User: How can a small binder grip a site made mostly of greasy helix surface, with scattered hydroxyls and few charges? The target is a Dacrymycetaceae member of the membrane-associated proteins in eicosanoid and glutathione metabolism.

Target: MPIELPEKYPLVIAAATSTVFLNVYQYLNVRNHRRASGIKYPQLYAEQAEVAKNPLALKFNCAQRAHQNTLESISYVLMMGFVTGLKYPVTSASLLTAWILGRVSYTYYYSKGDPTKRGFSLFNTALTGLMLTSVASAGQLVYELYK

Starting 66-residue minibinder: SLSDADRADYGPLTSVVAFFAEFADDDDGDVFLFVAVGGVGYADPDADDVIEEMIDAYESVRRRRQ

Predicted starting complex, target first:
């Protein structure tokens, strides 16, 4: 029996595609903080000595860390979102959207140089929800294959 | 109101809403609730009972956490 996309699967596609805007935002955020801090390519992060004498270098490091953390997880988030969406498209779109909003919020406040936790539990809880729902969705699809 | 089959499709979403109420910071759980309610309302405009169930589940867990 072929796997068919649920009627509401376009909601999953829309949520997943909005990561384009997340990536553009984080790219521009890092670029702007690099310009303001004076930290030059090819440095990925300012060194401790640079942070000690330039408060803007801390903000640059925070902006860069927020972007790098997104890059470390986005492939898994997208995979889990597409898998969850095969059975639970509104649940998947909601979790993907929450993850993205949490990343934006966290990036915004963290790159101000204050390691605020705004959005932190939003994207982490969304990630855990995606893990659980994607395993459940995949298991259900395999069960349907053999019944 | 939704069919029994459509209602079953939203069971996991209600469970996820309760999960956010349990484990997310209050502000972040509130954001997820609004995202989930908006998603259901957009996808199924006649799903008021599902929305009510999600809100009740969220508030019940939040009350218990105190």
């Amino acid at each position: 029996m072929p796997i068919e996309l649920p009627e509401k699967y376009p909601l999953v596609i829309a949520a997943a595609t909005s990561t384009v805007f997340l990536n553009v935002y984080q790219y521009l955020n890092v670029r702007n903080h690099r310009r303001a801090s004076g930290i030059k390519y090819p440095q990925l992060y300012a060194e401790q000595a640079e942070v000690a004498k330039n408060p803007l270098a801390l903000k640059f490091n925070c902006a860069q860390r927020a972007h790098q953390n997104t890059l470390e997880s986005i492939s898994y988030v997208l995979m889990m979102g597409f898998v969850t969406g095969l059975k639970y498209p509104v649940t998947s779109a909601s979790l993907l959207t929450a993850w993205i909003l949490g990343r934006v919020s966290y990036t915004y406040y963290y790159s101000k140089g204050d390691p605020t936790k705004r959005g932190f539990s939003l994207f982490n809880t969304a990630l855990t929800g995606l893990m659980l729902t994607s395993v459940a969705s995949a298991g259900q699809l395999v069960y349907e294959l053999y019944k | 109101s939704l069919s029994d089959a459509d209602r079953a499709d939203y069971g996991p979403l209600t469970s996820v809403v309760a999960f956010f109420a349990e484990f997310a910071d209050d502000d972040d759980g509130d954001v997820f609730l609004f995202v989930a309610v908006g998603g259901v309302g957009y996808a199924d405009p006649d799903a008021d009972d599902v929305i009510e169930e999600m809100i009740d589940a969220y508030e019940s867990v939040r009350r218990r956490r105190q």

Advisor: Such a surface generally calls for close nonpolar packing, with polar bonds to set the orientation. All structures and binding outcomes here are computed, and none comes from an experiment.

Initially, the binder's Val16, Phe20 and Phe32 surround target Leu95, while Asp28 hydrogen-bonds to target Ser121 and Asp44 pairs with target Lys8. Residues belong to the binder unless marked as the target's. Each design is built on, and compared with, the best so far: the incumbent.

User: Suppose someone swaps in p.Ala24Asn + p.Ala36Met. Is that an upgrade for binding?

Advisor: No, a large predicted downgrade. Loop residue Ala24 grazes target Ser121 and Thr125, and Ala36 in helix 2 grazes target Ser94. The variant has no reliable placement. Larger side chains may crowd these spots, but neither mutation can be singled out.

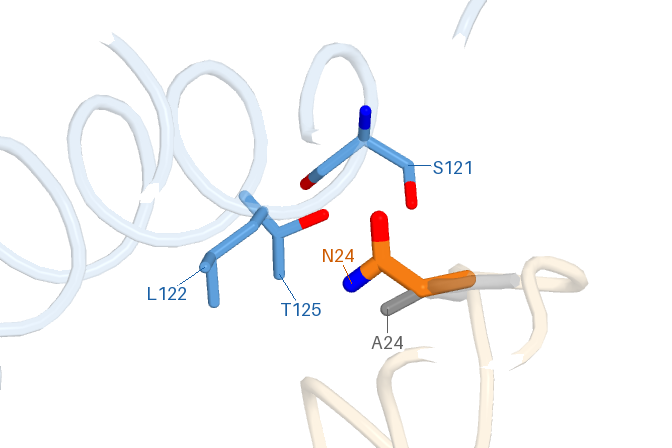
p.Ala24Asn on the earlier pose, old side chain gray and new orange, with target Ser121, Leu122 and Thr125 in blue. Dashes in these pictures mark polar contacts in a single prediction; the discussion ignores those that don't recur across predictions.

User: Is p.Phe32Tyr + p.Asp44Trp likely to make the binder stickier?

Advisor: No, likely far less sticky. Phe32 lies against target Ser94, Leu95 and Ala98, and Asp44 forms a salt bridge with target Lys8. No convincing complex emerges, perhaps because a hydroxyl enters a largely nonpolar patch, the charge pair disappears, or both.

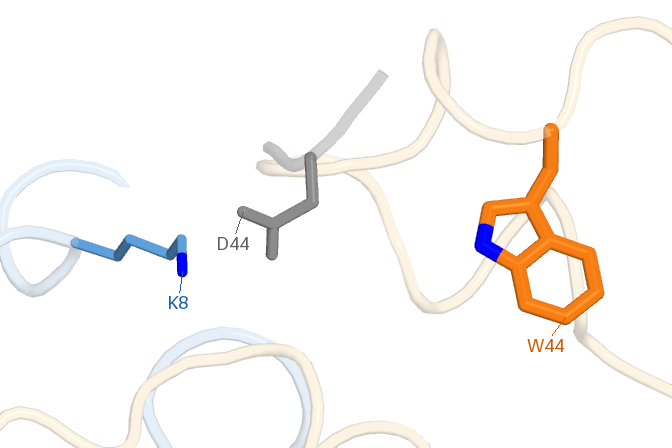
p.Asp44Trp on the earlier pose, beside target Lys8.

User: Would p.Tyr42Leu outcompete the incumbent for the target?

Advisor: Yes, by a wide predicted margin, and it becomes the incumbent. Tyr42 in helix 2 rests on target Leu11, whereas Leu42 has no lasting target contact. Leu13 also loses its backbone hydrogen bond to target Thr91. The contacts don't explain the gain, though leucine may suit the helix better.

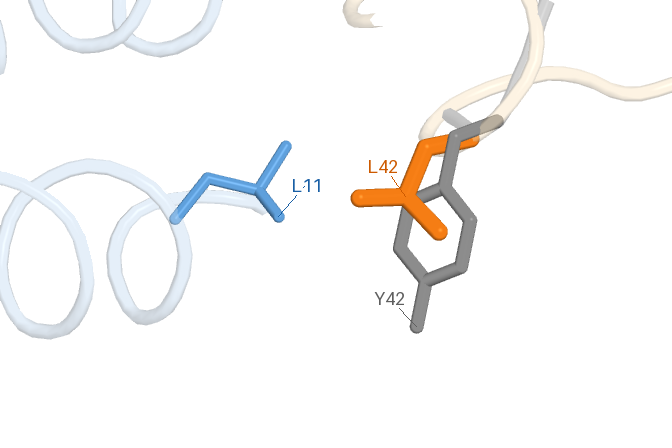
p.Tyr42Leu beside target Leu11.

User: Does p.Leu13Val + p.Phe23Leu outperform the incumbent at binding?

Advisor: No, it is predicted to underperform badly. Leu13 in helix 1 sits against target Thr91, and Phe23 brushes target Thr125. The variant docks differently: Val13 has no steady partner, while Leu23 meets target Val90 and makes a backbone hydrogen bond to target Lys8.

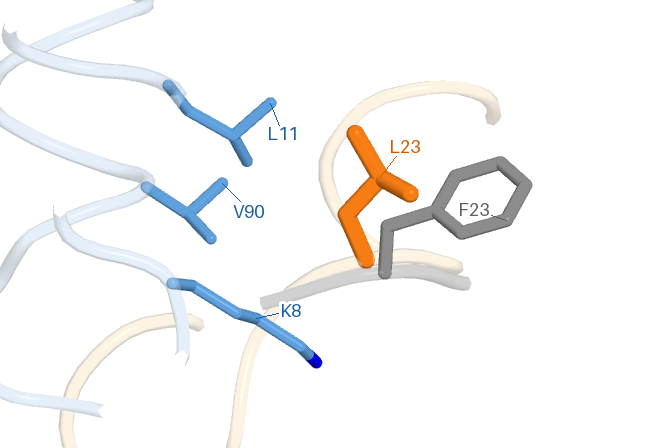
p.Phe23Leu near target Lys8, Leu11 and Val90, with the old binder superimposed.

User: Is p.Phe20Tyr predicted to bind more strongly?

Advisor: No, the prediction is much weaker binding. Phe20 in helix 1 nestles among target Leu95, Thr125 and Ala126, and tyrosine leaves the binder without a dependable pose. Only a hydroxyl is added, suggesting that this spot poorly tolerates extra length or polarity.

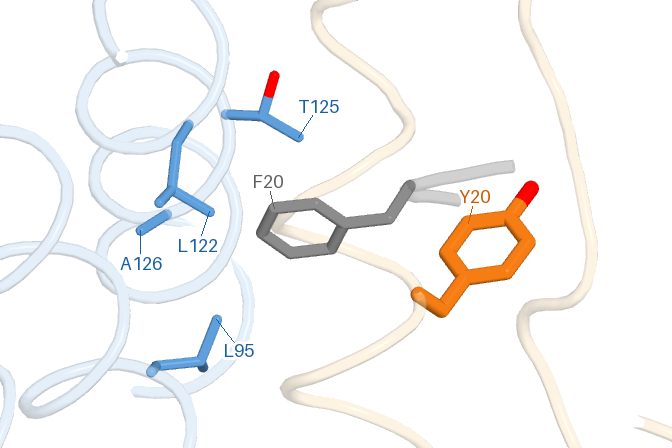
p.Phe20Tyr on the earlier pose, among target Leu95, Leu122, Thr125 and Ala126.

User: Does p.Ala36Val + p.Leu42Gln reduce affinity?

Advisor: Yes, computed affinity falls sharply. Ala36 only skims target Ser94 and Leu42 has no steady partner, yet the variant cannot be placed with confidence. Branched valine might crowd or strain helix 2, or glutamine might undo leucine's benefit.

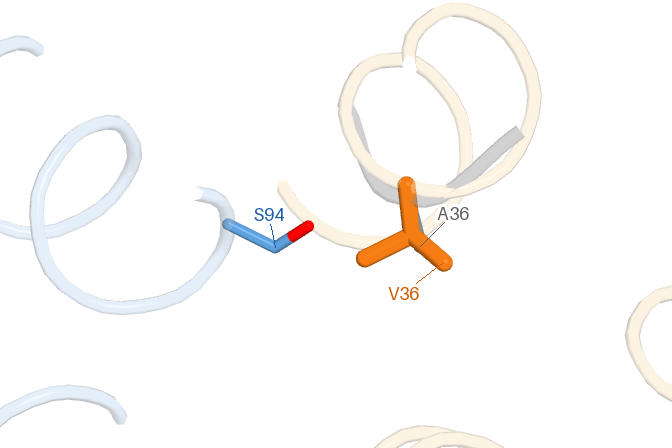
p.Ala36Val on the earlier pose, beside target Ser94.

User: Would swapping in p.Phe20Thr + p.Ala43Glu be an upgrade?

Advisor: No, a steep predicted downgrade. Threonine removes the ring covering target Leu95, Thr125 and Ala126, while glutamate replaces a methyl touching target Lys8. A charge pair with that lysine is conceivable, but no trustworthy pose supports one.

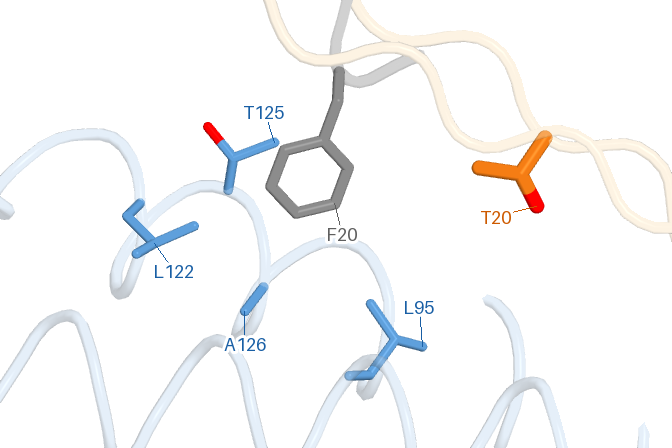
p.Phe20Thr on the earlier pose, among target Leu95, Leu122, Thr125 and Ala126.

User: Is p.Phe20Leu + p.Asp44Pro likely to be stickier?

Advisor: No, it is expected to be much less sticky. Leucine stays nonpolar but lacks the broad ring that meets target Leu95, Thr125 and Ala126, and proline cannot form the salt bridge to target Lys8. Docking becomes uncertain, and either change could be responsible.

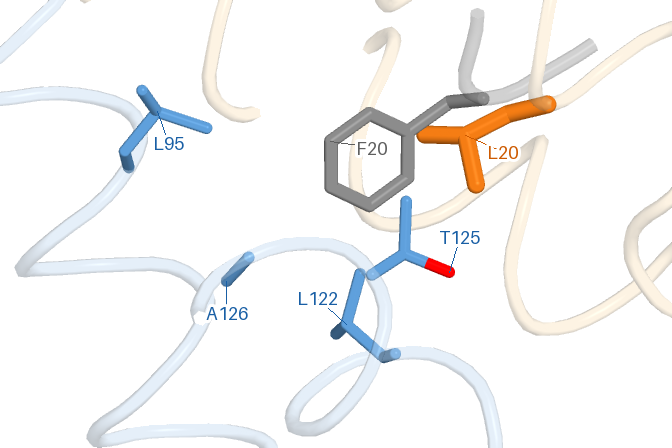
p.Phe20Leu among target Leu95, Leu122, Thr125 and Ala126.

User: Would p.Tyr10Arg + p.Asp28Asn outcompete the incumbent?

Advisor: No, it is predicted to lose heavily. Tyr10 leans on target Val90, while Asp28 hydrogen-bonds to the target's Ser121 side chain and its backbone at Ser121 and Leu122. The variant has no clear binding mode. Neutral asparagine may hold that backbone less well than a carboxylate, and arginine may suit valine poorly.

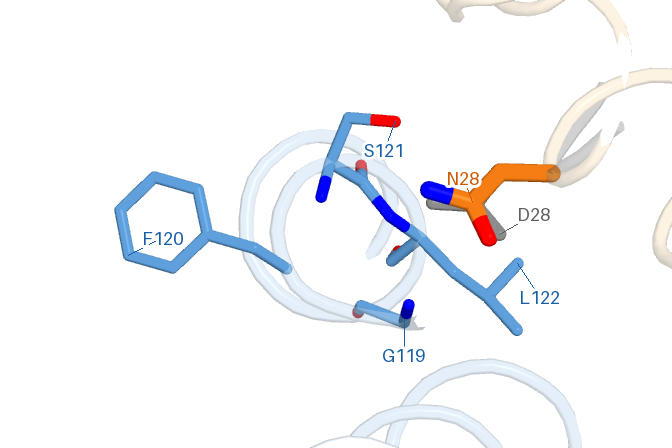
p.Asp28Asn on the earlier pose, beside target Gly119, Phe120, Ser121 and Leu122.

User: Does p.Leu13Glu outperform the incumbent?

Advisor: No, its modelled binding is far poorer. Leu13 contacts target Thr91, but Glu13 ends up against target Leu122 in a different pose. The original location probably disfavors charge, since burying a carboxylate means stripping away its water.

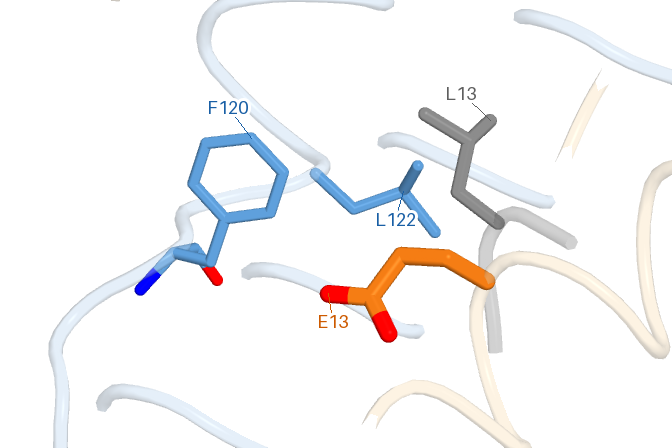
p.Leu13Glu near target Phe120 and Leu122, with the old binder superimposed.

User: Is p.Phe19Asn + p.Ala24Tyr predicted to bind more strongly?

Advisor: No, it is predicted to bind far more weakly. Tyr24 keeps alanine's contact with target Thr125, adds a hydrogen bond to it and reaches target Ser121. However, Asn19 gives up phenylalanine's hold on target Thr125 and Thr128. Val16 and Phe20 also leave target Leu95, and Phe20 leaves target Ala126. The new bond apparently cannot repay the lost packing.

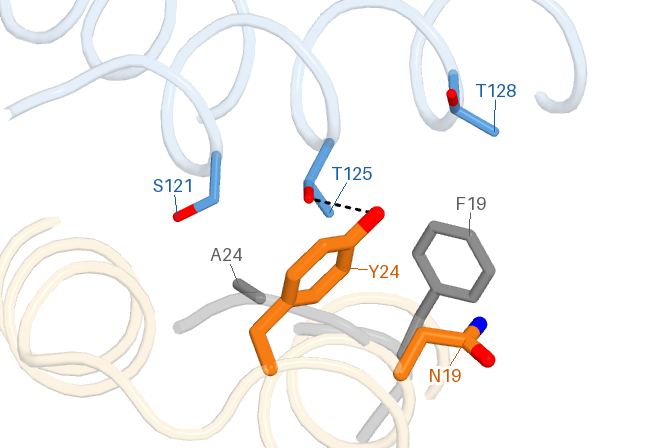
p.Phe19Asn + p.Ala24Tyr beside target Ser121, Thr125 and Thr128.

User: Does p.Phe19Gly + p.Leu42Asp reduce affinity?

Advisor: Yes, predicted affinity drops greatly. Glycine removes the ring lying across target Thr125 and Thr128, and aspartate puts charge at a position without steady target contact. No credible pose remains. Both replacements are also poor helix formers, which may contribute.

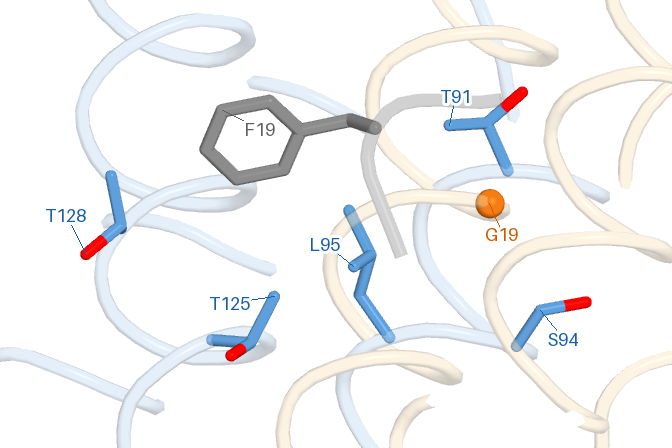
p.Phe19Gly on the earlier pose, with target Leu95, Thr125 and Thr128.

User: Suppose someone swaps in p.Pro12Tyr + p.Asp56Glu. Is that an upgrade?

Advisor: Yes, a predicted upgrade, and both mutations join Leu42 in the incumbent. Tyr12 keeps proline's contact with target Tyr88 and extends to target Thr133. Nearby, Asp6 gains a salt bridge with target Lys8, while Asp9 settles against target Tyr88 and hydrogen-bonds to the backbone of target Val90.

An aromatic ring offers more surface than proline and restores a backbone NH, which may help seat helix 1. Position 56 in helix 3 has no steady target contact before or after, but neither mutation appears alone, so the credit stays with the pair.

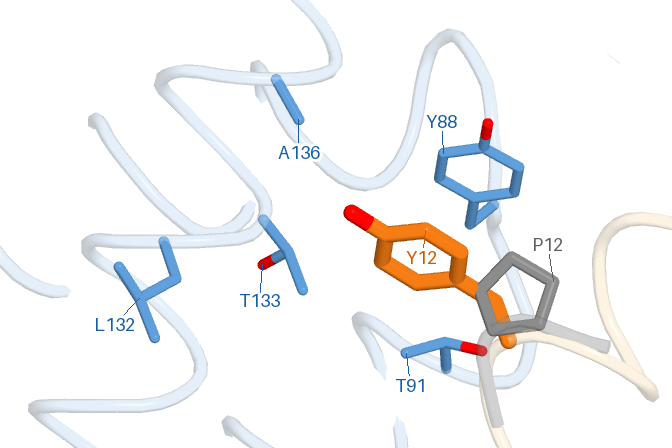
p.Pro12Tyr near target Tyr88, Thr91 and Thr133.

User: Is p.Val40Ala + p.Ala43Glu likely to make the binder stickier?

Advisor: No, likely less sticky. Shortening Val40 removes a glancing contact with target Val90. Ala43 touches target Lys8, but Glu43 lies against target Leu11 instead, so an opposite charge nearby does not guarantee a salt bridge.

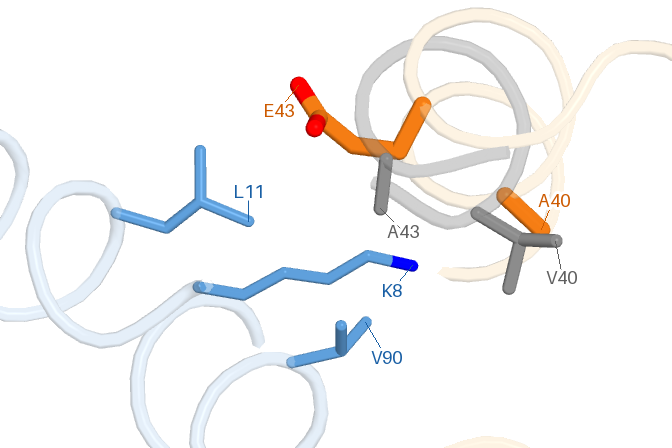
p.Val40Ala + p.Ala43Glu beside target Lys8, Leu11 and Val90.

User: Would p.Phe20Glu outcompete the incumbent?

Advisor: No, it is expected to lose. In this incumbent, Phe20 spans target Leu95, Leu122, Thr125 and Ala126, of which Glu20 keeps only Thr125. Packing also lapses between Val16 and target Leu95, Asp25 and target Ser121, and Phe32 and target Ser94, although Tyr10 gains a hydrogen bond to target Lys8. The phenyl ring seems both to fit this nonpolar patch and to support the contacts around it.

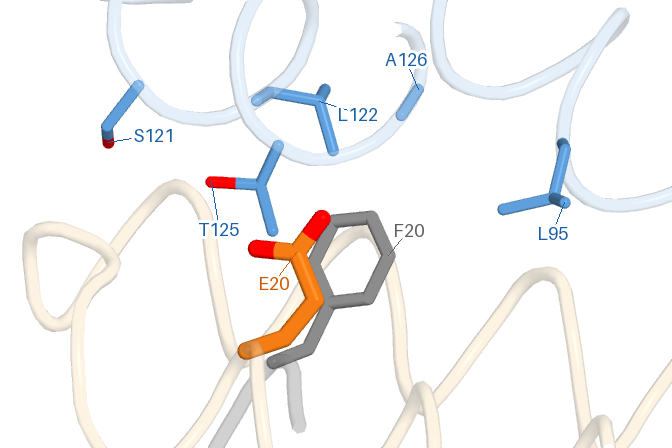
p.Phe20Glu among target Leu95, Leu122, Thr125 and Ala126.

User: Does p.Ala8Lys + p.Tyr10Lys outperform the incumbent?

Advisor: No, its computed binding falls far short. Ala8 grazes target Tyr88, and Tyr10 covers target Val90. The pose shifts, leaving the binder's Lys8 on target Tyr109 and Lys10 just reaching target Phe120. Leu13 lets go of target Thr91, and Val16 of target Leu95. Lost aromatic packing or added positive charge could be the cause.

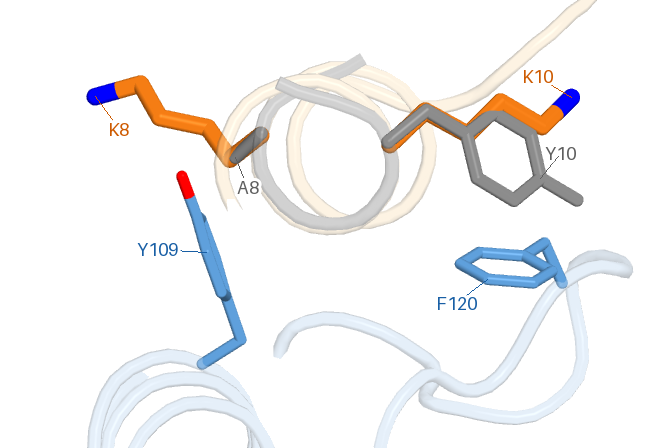
p.Ala8Lys + p.Tyr10Lys near target Tyr109 and Phe120, with the old binder superimposed.

User: Is p.Asp25Asn + p.Ala36Phe predicted to bind more strongly?

Advisor: No, modelled binding is much weaker. Phe36 presses on target Ser94 and Leu95, where alanine only skims the serine. But Asn25 loses aspartate's packing and backbone hydrogen bond with target Ser121, and Leu13 loses its backbone bond to target Thr91, which this incumbent has regained. Added bulk might wedge the surfaces apart, or the loop might need aspartate.

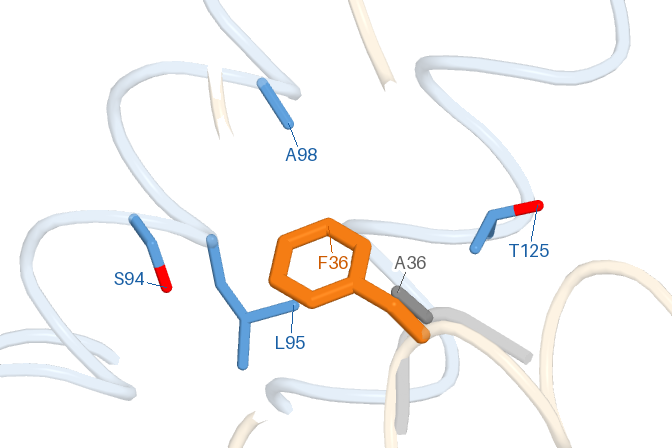
p.Ala36Phe near target Ser94, Leu95 and Ala98, with the old binder superimposed.

User: Does p.Ala8Val + p.Tyr10Trp reduce affinity?

Advisor: Yes, expected affinity decreases sharply. The binder adopts another pose, with position 10 moving from target Val90 to target Ser121 and Thr125, and position 8 trading a light touch on target Tyr88 for one on target Tyr109. Larger hydrophobic side chains here seem not to preserve the fit.

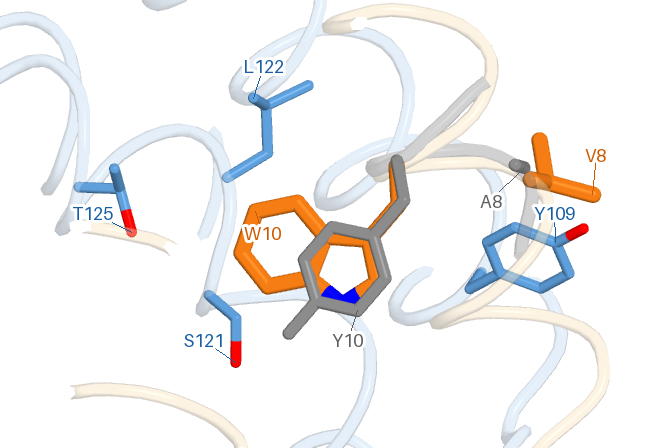
p.Ala8Val + p.Tyr10Trp near target Tyr109, Ser121 and Thr125, with the old binder superimposed.

User: Would swapping in p.Gly39Val be an upgrade?

Advisor: No, a large predicted downgrade. Gly39 in helix 2 just reaches target Val90, whereas Val39 lies on target Thr125 and Thr128 in a shifted pose. Glycine probably permits a close approach that a branched side chain blocks.

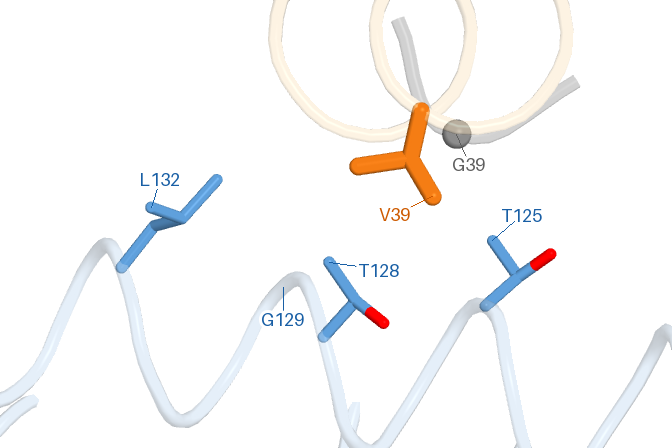
p.Gly39Val near target Thr125 and Thr128, with the old binder superimposed.

User: Which design is best overall?

Advisor: The one carrying p.Pro12Tyr + p.Tyr42Leu + p.Asp56Glu. It is predicted to bind far better than the start, with a confidently modelled interface.

Its sequence: SLSDADRADYGYLTSVVAFFAEFADDDDGDVFLFVAVGGVGLADPDADDVIEEMIEAYESVRRRRQ

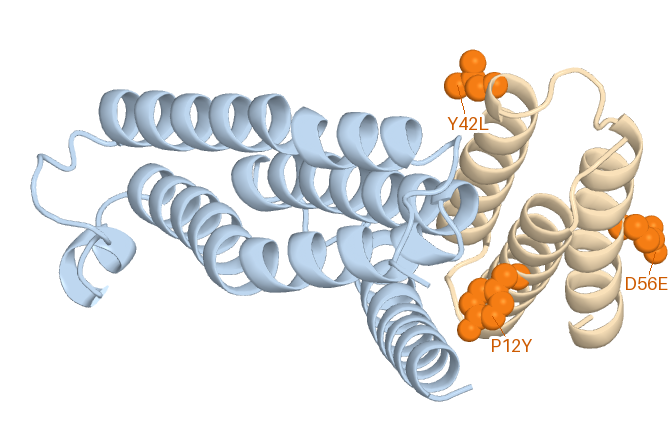
The whole final complex, target pale blue and binder pale orange, with side chains that differ from the start as orange spheres.

User: What does this target want from a binder?

Advisor: The predictions favor a nonpolar center: Val16, Phe20 and Phe32 around target Leu95, Phe19 across target Thr125 and Thr128, Val31 on target Leu122, and Val35 on target Ser94 and Thr97. Alongside, they favor Leu13 on target Thr91, Tyr10 on target Val90, and Tyr12 on target Tyr88 and Thr133.

Around that center they favor aspartates, with Asp6 and Asp44 pairing with target Lys8, Asp9 bonding to target Val90 and Thr91, and Asp25 and Asp28 holding target Ser121. Leucine is preferred to tyrosine at 42, despite making no steady contact.

Single mutations argue against tyrosine or glutamate at 20, glutamate at 13 and valine at 39. Paired mutations suggest, less certainly, keeping position 36 small, retaining the ring at 19, and leaving the charges at 25, 28 and 44 in place.